# Substitutions in a nanobody against a DUF2147 protein

The surface this nanobody covers combines a proline-containing loop with a largely hydrophobic patch of strands, bordered by charged side chains. It belongs to a DUF2147 domain-containing protein from a Bacteroidota bacterium.

Target sequence: MKSQRLIGILFILMAGKGVPAQSIEGVWKGTSSCQIKSSPCRDEIVVYHISKDSTGKSYEVIANKMVEGKEEHMGTLNFTYDDKQKVFVSVDSARNARWDFKLTGNAMKGTLMYKGDLYRLVDVKKEN

Starting nanobody: QVQLQESGGGLVQAGGSLRLSCAASGSISSIYYIGWYRQAPGKEREQVAGIDSDGDTYYADSVKGRFTISRDNDTVYLQMNSLKPEDTAVYYCAAYLKTKNRLFDEPAYWGQGTQVTVSS

Here is the predicted structure of the unmutated complex.
């Protein structure tokens, strides 16, 4: 009777490797397209600098736009990541505003809903 | 701080013209956009025109071709021609300021308003 040698293969699979959590920290660049004409809103090339905040439980996003080849600071937001739904969200209830991004690989696509209207469509990718 | 003062409102017959002024004072170097808004009785406030620091303009469809926004130094004007009874409202100017959080385009200061009444 010939025994089969399968022992080595099974040990690799027992490492318990799910797909690694997407790294959100870093620099993300892309476009933010204005959807509202009744405002000073304009299409932008955006650069987001994302790091964990001082609590370690959420993320600080330093949001800049490109103006004549240089970054101009637009604001800083605090985001949370819902790993179950793969969404990256910032809510400002006082402004009736919500940033909502879907993370797929090294891309984030999403929206700013502001005062009940779609205000921006955002499409960014992580820089190398 | 910024103060805004509207003037130039009044009573006019349909087809007539008015010119509104919005004089800005105070820390005005931080203004990047001025909007003209109106609110008729029983209606929500709506933006009718706007102008940014580069001179780019916006007009609501309801006023396009009849209203012209312009800026001369610290004063923004709204020239209103071919006025209709539907243009009857309180008109406000609003200033948008550079802030730490410029991700939301929202007015920081409002004027007190000036009444425009267009009789038929």
């Amino acid at each position: 009777m010939k025994s089969q040698r399968l022992i080595g293969i099974l040990f690799i699979l027992m490492a318990g490797k799910g797909v690694p959590a997407q790294s959100i920290e870093g620099v993300w660049k892309g476009t933010s397209s204005c959807q509202i004409k009744s405002s000073p809103c304009r299409d932008e090339i955006v650069v987001y600098h994302i790091s964990k905040d001082s609590t370690g439980k959420s993320y600080e996003v330093i949001a800049n736009k490109m103006v004549e080849g240089k970054e101009e600071h637009m604001g800083t937001l605090n985001f949370t990541y819902d790993d179950k739904q793969k969404v990256f969200v910032s809510v400002d209830s006082a402004r009736n505003a919500r940033w909502d991004f879907k993370l797929t690989g090294n891309a984030m696509k999403g929206t700013l809903m502001y005062k009940g209207d779609l205000y921006r469509l955002v499409d960014v990718k992580k820089e190398n | 701080q910024v103060q805004l003062q509207e003037s130039g409102g009044g009573l006019v017959q349909a087809g007539g013209s008015l010119r509104l002024s919005c004089a800005a004072s105070g820390s005005i170097s931080s203004i990047y956009y001025i909007g003209w808004y109106r609110q008729a009785p029983g209606k929500e406030r709506e933006q009718v025109a706007g102008i940014d620091s580069d001179g780019d303009t916006y007009y609501a469809d309801s006023v396009k071709g009849r209203f012209t926004i312009s800026r001369d130094n610290d004063t923004v004007y709204l020239q209103m021609n071919s006025l209709k009874p539907e243009d009857t409202a309180v008109y406000y100017c609003a200033a948008y300021l550079k802030t730490k959080n410029r991700l939301f385009d929202e007015p920081a200061y409002w004027g007190q308003g000036t009444q425009v009444t267009v009789s038929s």

The structures are computer models, and all binding effects are predicted from them rather than measured. Numbering is sequential along each chain, with no antibody scheme. Each mutant is built on and compared with the baseline, meaning the best design so far.

## E106L

The predicted effect of E106L on binding is unfavorable. In CDR3, the glutamate forms a salt bridge with target R95 and a hydrogen bond to target Y114. Leucine touches both residues but can make neither polar interaction, which probably explains the loss. Glutamate stays.

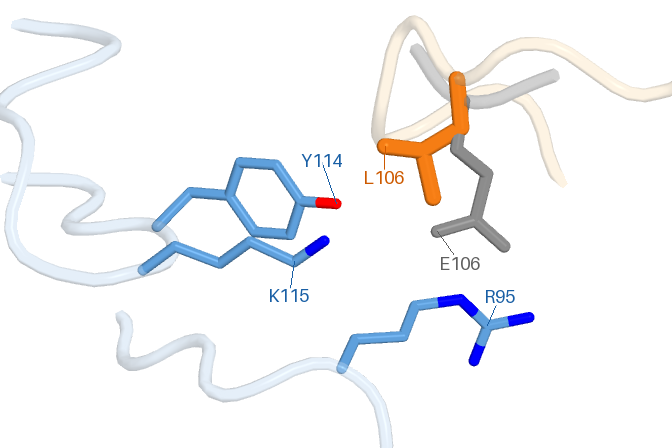
E106L beside target R95, Y114 and K115, with the old side chain gray, the new one orange and target residues blue. Here and below, any dashes link polar atoms that lie close in one sampled model; the text goes by what most predictions agree on, which may be fewer bonds.

## Y32H and Y96R

With Y32H and Y96R, the nanobody ends up with far worse predicted binding. Both tyrosines, in CDR1 and CDR3 respectively, rest against target P40, and aromatic rings suit a proline surface. The mutant cannot be placed reliably, so its contacts are unknown. Neither substitution can be blamed alone, and both are dropped.

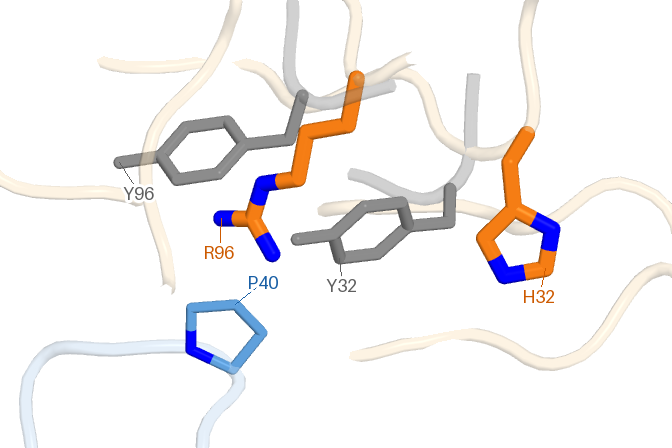
Y96R and Y32H with target P40.

## D56F

The computed affinity of D56F comes out ahead of the baseline. This CDR2 position only grazes target R42, before and after. Binder R102 gains a hydrogen bond to the backbone of target H73, but the local contacts do not explain the improvement. D56F joins the baseline.

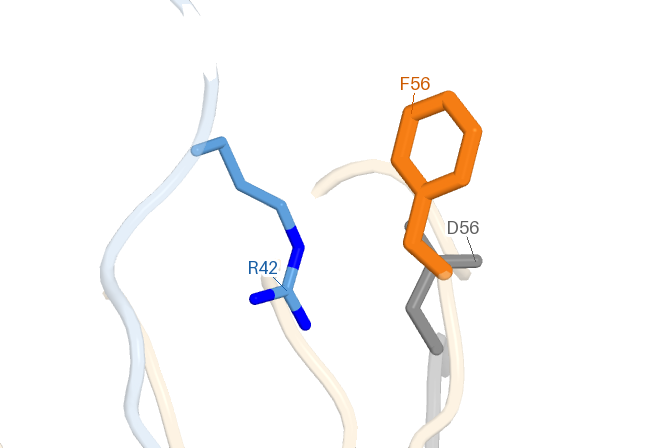
D56F with target R42.

## L103Y

Per the model, L103Y probably lowers affinity. The CDR3 leucine nestles against target A63, M74, G75, L77 and W99. Tyrosine keeps only M74 and W99, and binder F104 loses target L77, suggesting that the larger, hydroxyl-bearing ring fits poorly in this version of the loop. Leucine stays.

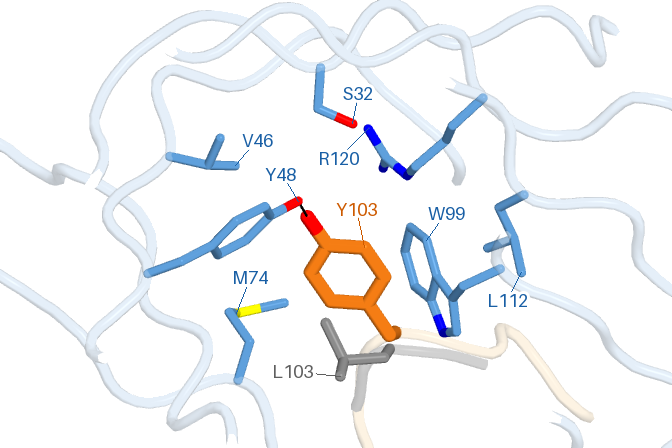
L103Y among target residues including M74, W99 and L112.

## D52V and L103Y

In the model, D52V with L103Y seems unfavorable to binding. CDR2 position 52 makes only marginal contact as either residue. This time the tyrosine keeps most of leucine's partners and hydrogen bonds to the backbone of target T76, yet binder F104 again loses target L77. L103Y, unfavorable alone, may account for the result. The pair is discarded.

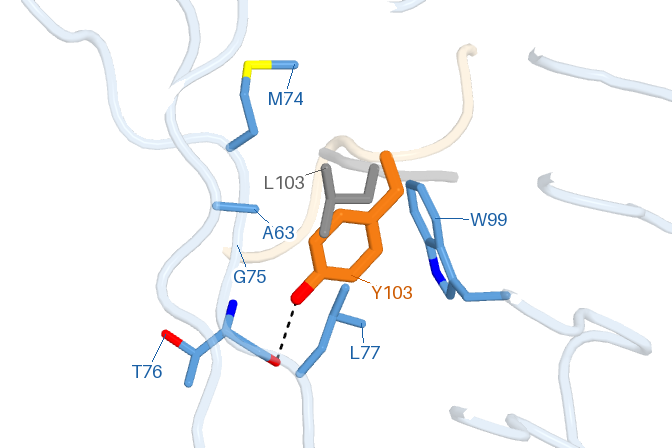
L103Y with target A63, M74, G75, T76, L77 and W99.

## D105K

If the nanobody takes on D105K, its engagement with the target is expected to suffer. The CDR3 aspartate touches target P40 and hydrogen bonds to target Y119. Lysine keeps the proline contact and forms a salt bridge with target E44, but loses the hydrogen bond and approaches the positive target R120. Those costs apparently outweigh the new bridge, and aspartate stays.

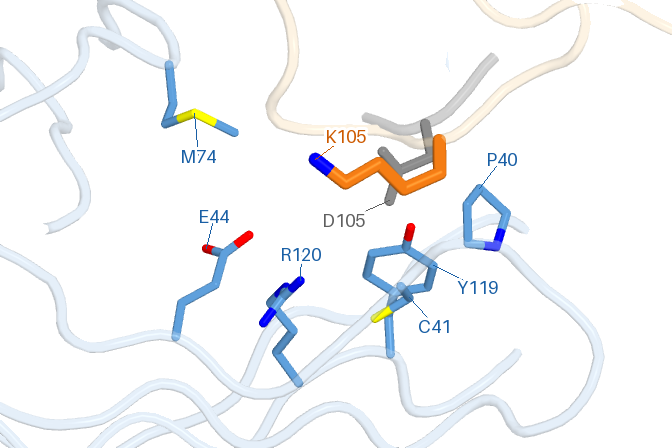
D105K among target residues including P40, E44, Y119 and R120.

## R102F

The prediction for R102F is unfavorable. Phenylalanine preserves this CDR3 position's packing and backbone hydrogen bond with target M74, but gives up the salt bridge to target E72 and the hydrogen bond to the target H73 backbone. Binder F104 also loses target L77. Any of these losses could contribute, and arginine stays.

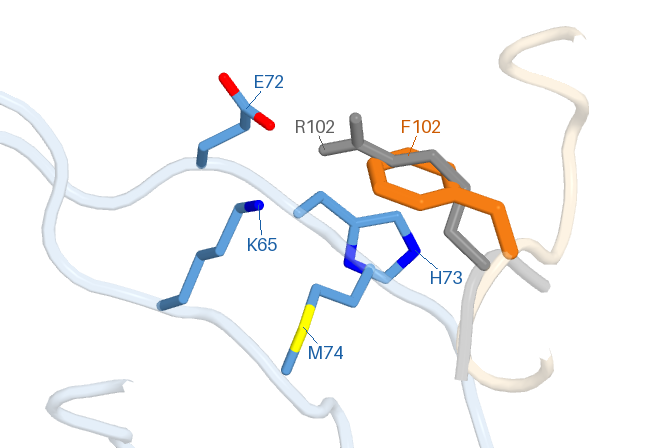
R102F with target K65, E72, H73 and M74.

## Y33N and F104V

With Y33N and F104V, the nanobody ends up binding better in the model. In CDR1, asparagine keeps target P40 but lets go of target S39. In CDR3, valine keeps target L112 and Y114 while giving up L77, R95 and A97.

Meanwhile, binder Q47 and Y58 gain contact with target S39, and Y58 also reaches target P40. Smaller side chains may let the nanobody settle against that loop, though neither substitution can be credited separately. Both enter the baseline.

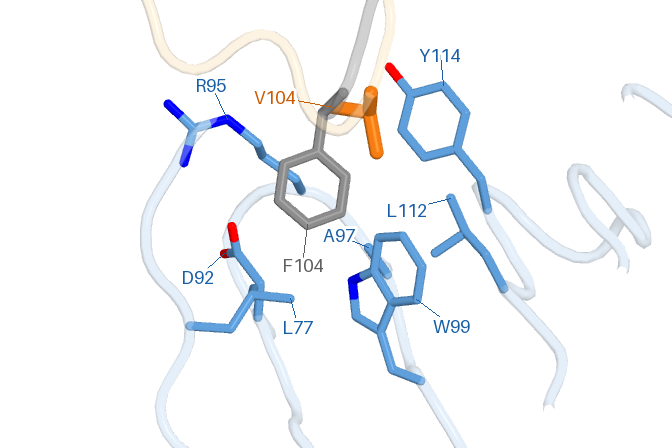
F104V among target residues including L77, R95, L112 and Y114.

## E106P

The predicted affinity of E106P falls far behind the baseline, and no reliable bound arrangement emerges. Proline cannot supply glutamate's salt bridge to target R95, and its rigid backbone may also distort CDR3. It is not kept.

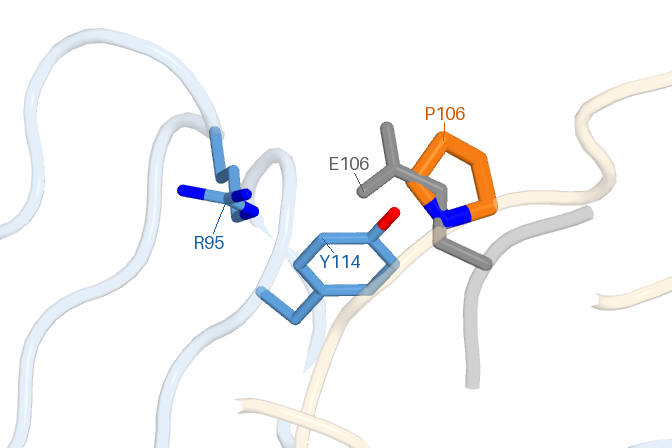
E106P with target R95 and Y114.

## L103F

According to the model, L103F probably leaves affinity about unchanged. Phenylalanine retains target M74, G75, L77 and W99 and adds A63, while binder V104 trades target L112 for Y119. The patch seems to accommodate the ring without rewarding it, so leucine remains.

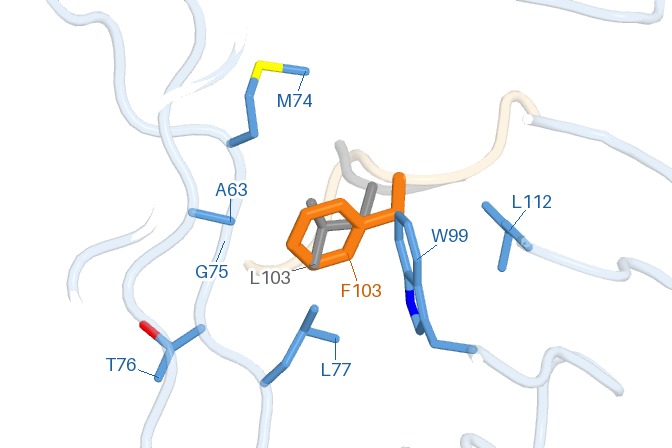
L103F among target residues including A63, M74, L77 and W99.

## Y58L and L103M

Placed in the baseline, Y58L and L103M appear unfavorable to predicted binding. In CDR2, leucine keeps target S38 and S39 but loses tyrosine's contact with target P40. Methionine keeps all of position 103's partners and adds target A63. The lost ring against proline is a plausible cause, but the pair does not isolate it. Neither is kept.

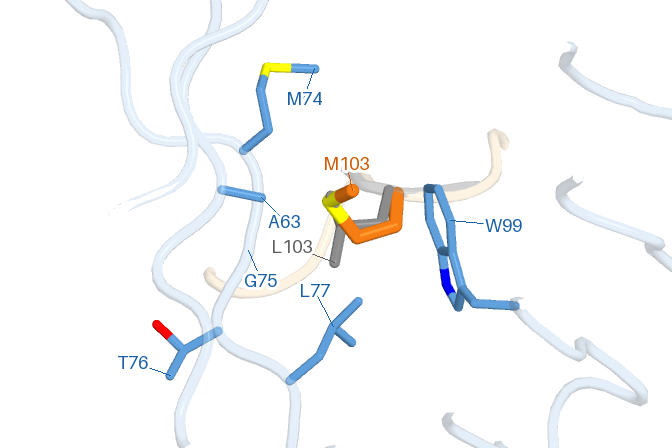
L103M with target A63, M74, G75, T76, L77 and W99.

## D52L and L103W

If the nanobody takes on D52L and L103W, its modelled engagement is roughly preserved. Position 52 exchanges a salt bridge with target R42 for contact with target P40. Tryptophan leaves target M74 and G75, keeps L77 and W99, and reaches D92, R95, A97 and L112. Gains and losses may cancel, and the baseline stands.

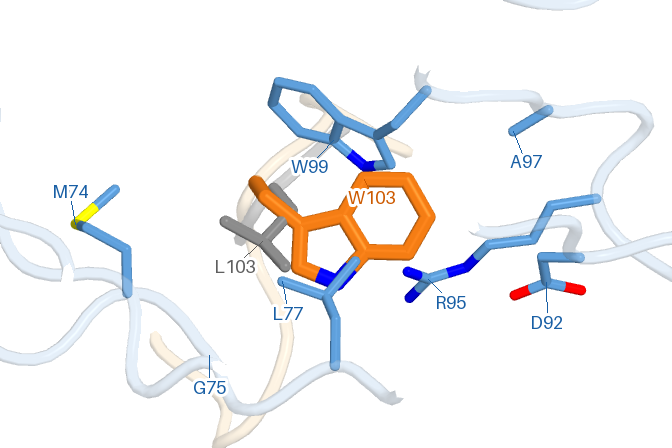
L103W among target residues including L77, D92, R95 and W99.

## F56Y

The predicted effect of F56Y is essentially null. Either ring lies against target R42, and the added hydroxyl finds no new partner. Phenylalanine stays.

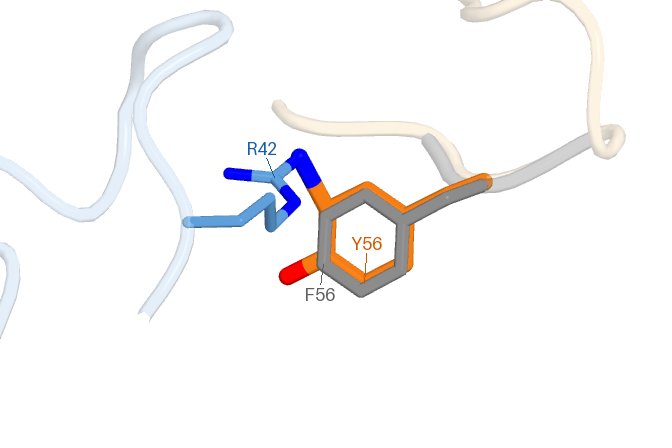
F56Y with target R42.

## R102L

As for R102L, the nanobody is predicted to bind about as well as before. Leucine keeps the packing and backbone hydrogen bond with target M74. It loses both the attraction to target E72 and the repulsion from target K65, which may offset each other. The bridge thus looks dispensable here, so R102F may have suffered from its shape or its different baseline. Arginine is retained.

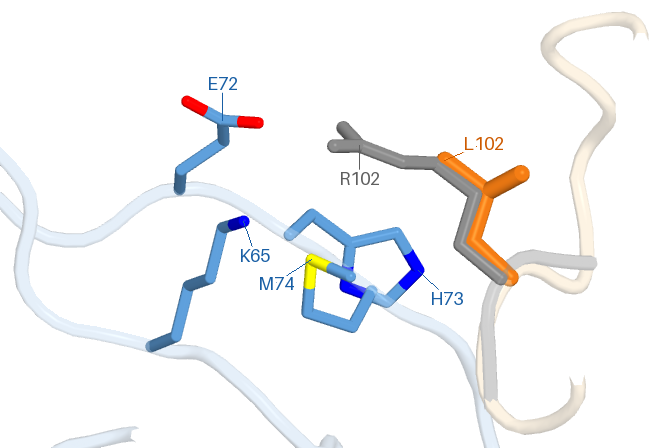
R102L with target K65, E72, H73 and M74.

## L103S

The computed affinity of L103S comes out about even with the baseline. Serine touches only target L77, giving up M74, G75 and W99. New hydrogen bonds may compensate, linking the binder N101 backbone to target R95 and binder R102 to the target H73 backbone. Leucine stays, although its hydrophobic bulk appears optional here.

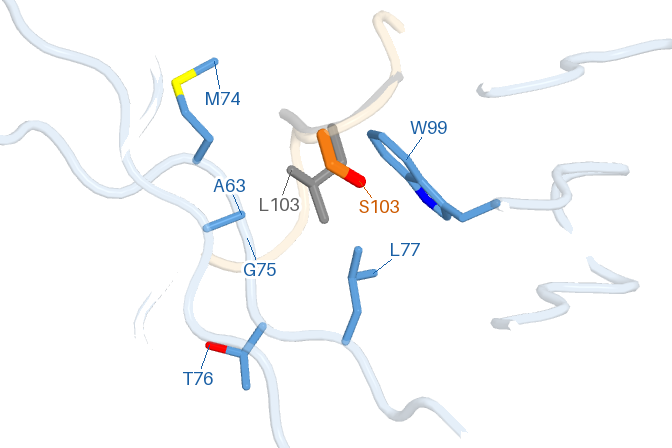
L103S with target A63, M74, G75, T76, L77 and W99.

## D52V

Per the model, D52V probably boosts affinity. Valine gives up the salt bridge to target R42 and sits against target P40, while binder D54 takes over the bridge. The binder D105 backbone also gains a hydrogen bond to target Y119. The benefit plausibly comes from adding nonpolar contact while the arginine keeps an acidic partner. Earlier, L103Y or the different baseline may have masked this gain. D52V is carried forward.

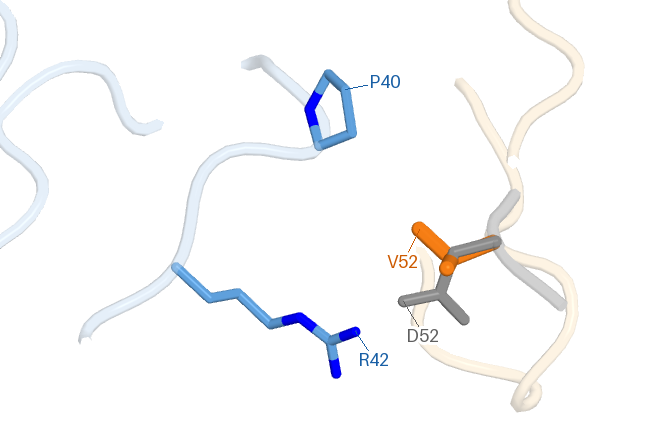
D52V with target P40 and R42.

## R102L and E106Y

Together, R102L and E106Y seem strongly unfavorable to predicted binding. The nanobody shifts: its L102 occupies the hydrophobic patch, its N101 takes over backbone pairing with target M74, and its L103 moves toward target R95. Binder Y106 has no salt bridge to R95 and merely brushes target K115. Earlier single substitutions make E106Y the likelier cause, though a joint effect is possible. Both are dropped.

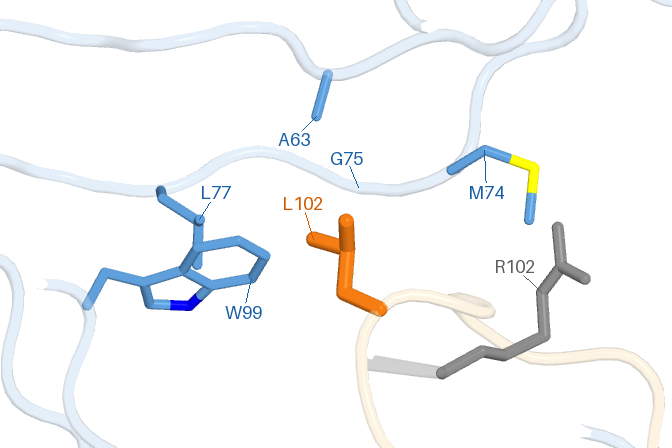
R102L with target A63, M74, G75, L77 and W99, with the old binder overlaid on the new pose.

## The resulting design

The best design carries Y33N, D52V, D56F and F104V. It is predicted to bind far better than the start, with a confidently modelled interface.

Final sequence: QVQLQESGGGLVQAGGSLRLSCAASGSISSIYNIGWYRQAPGKEREQVAGIVSDGFTYYADSVKGRFTISRDNDTVYLQMNSLKPEDTAVYYCAAYLKTKNRLVDEPAYWGQGTQVTVSS

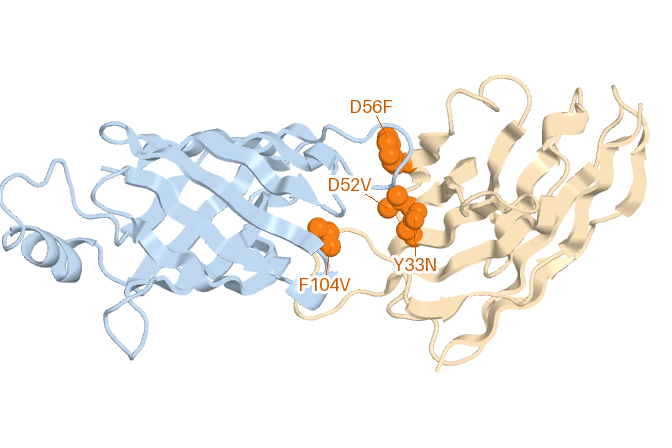
The whole final complex, with the target pale blue, the binder pale orange and side chains that differ from the start as orange spheres.

## What this target wants

Along the target's S38 to R42 loop, the predictions favor nonpolar contact around P40, supplied by binder V52, Y58 and Y96. Binder N33 sits there too, though it is supported only together with V104. Target R42 suits an aromatic ring at binder position 56 and an acidic partner in binder D54.

In CDR3, they favor acids at 105 and 106, facing target Y119 and R95 respectively. Binder position 102 pairs its backbone with target M74 and accepts arginine or leucine. Binder L103 covers the hydrophobic patch, and with the compact V104 beside it, against target Y114, phenylalanine or serine does about as well.

The predictions argue against replacing binder E106, reversing the charge at 105, or combining Y32H with Y96R or Y58L with L103M. Phenylalanine at 102 and tyrosine at 103 are also disfavored, at least while the binder still carries F104.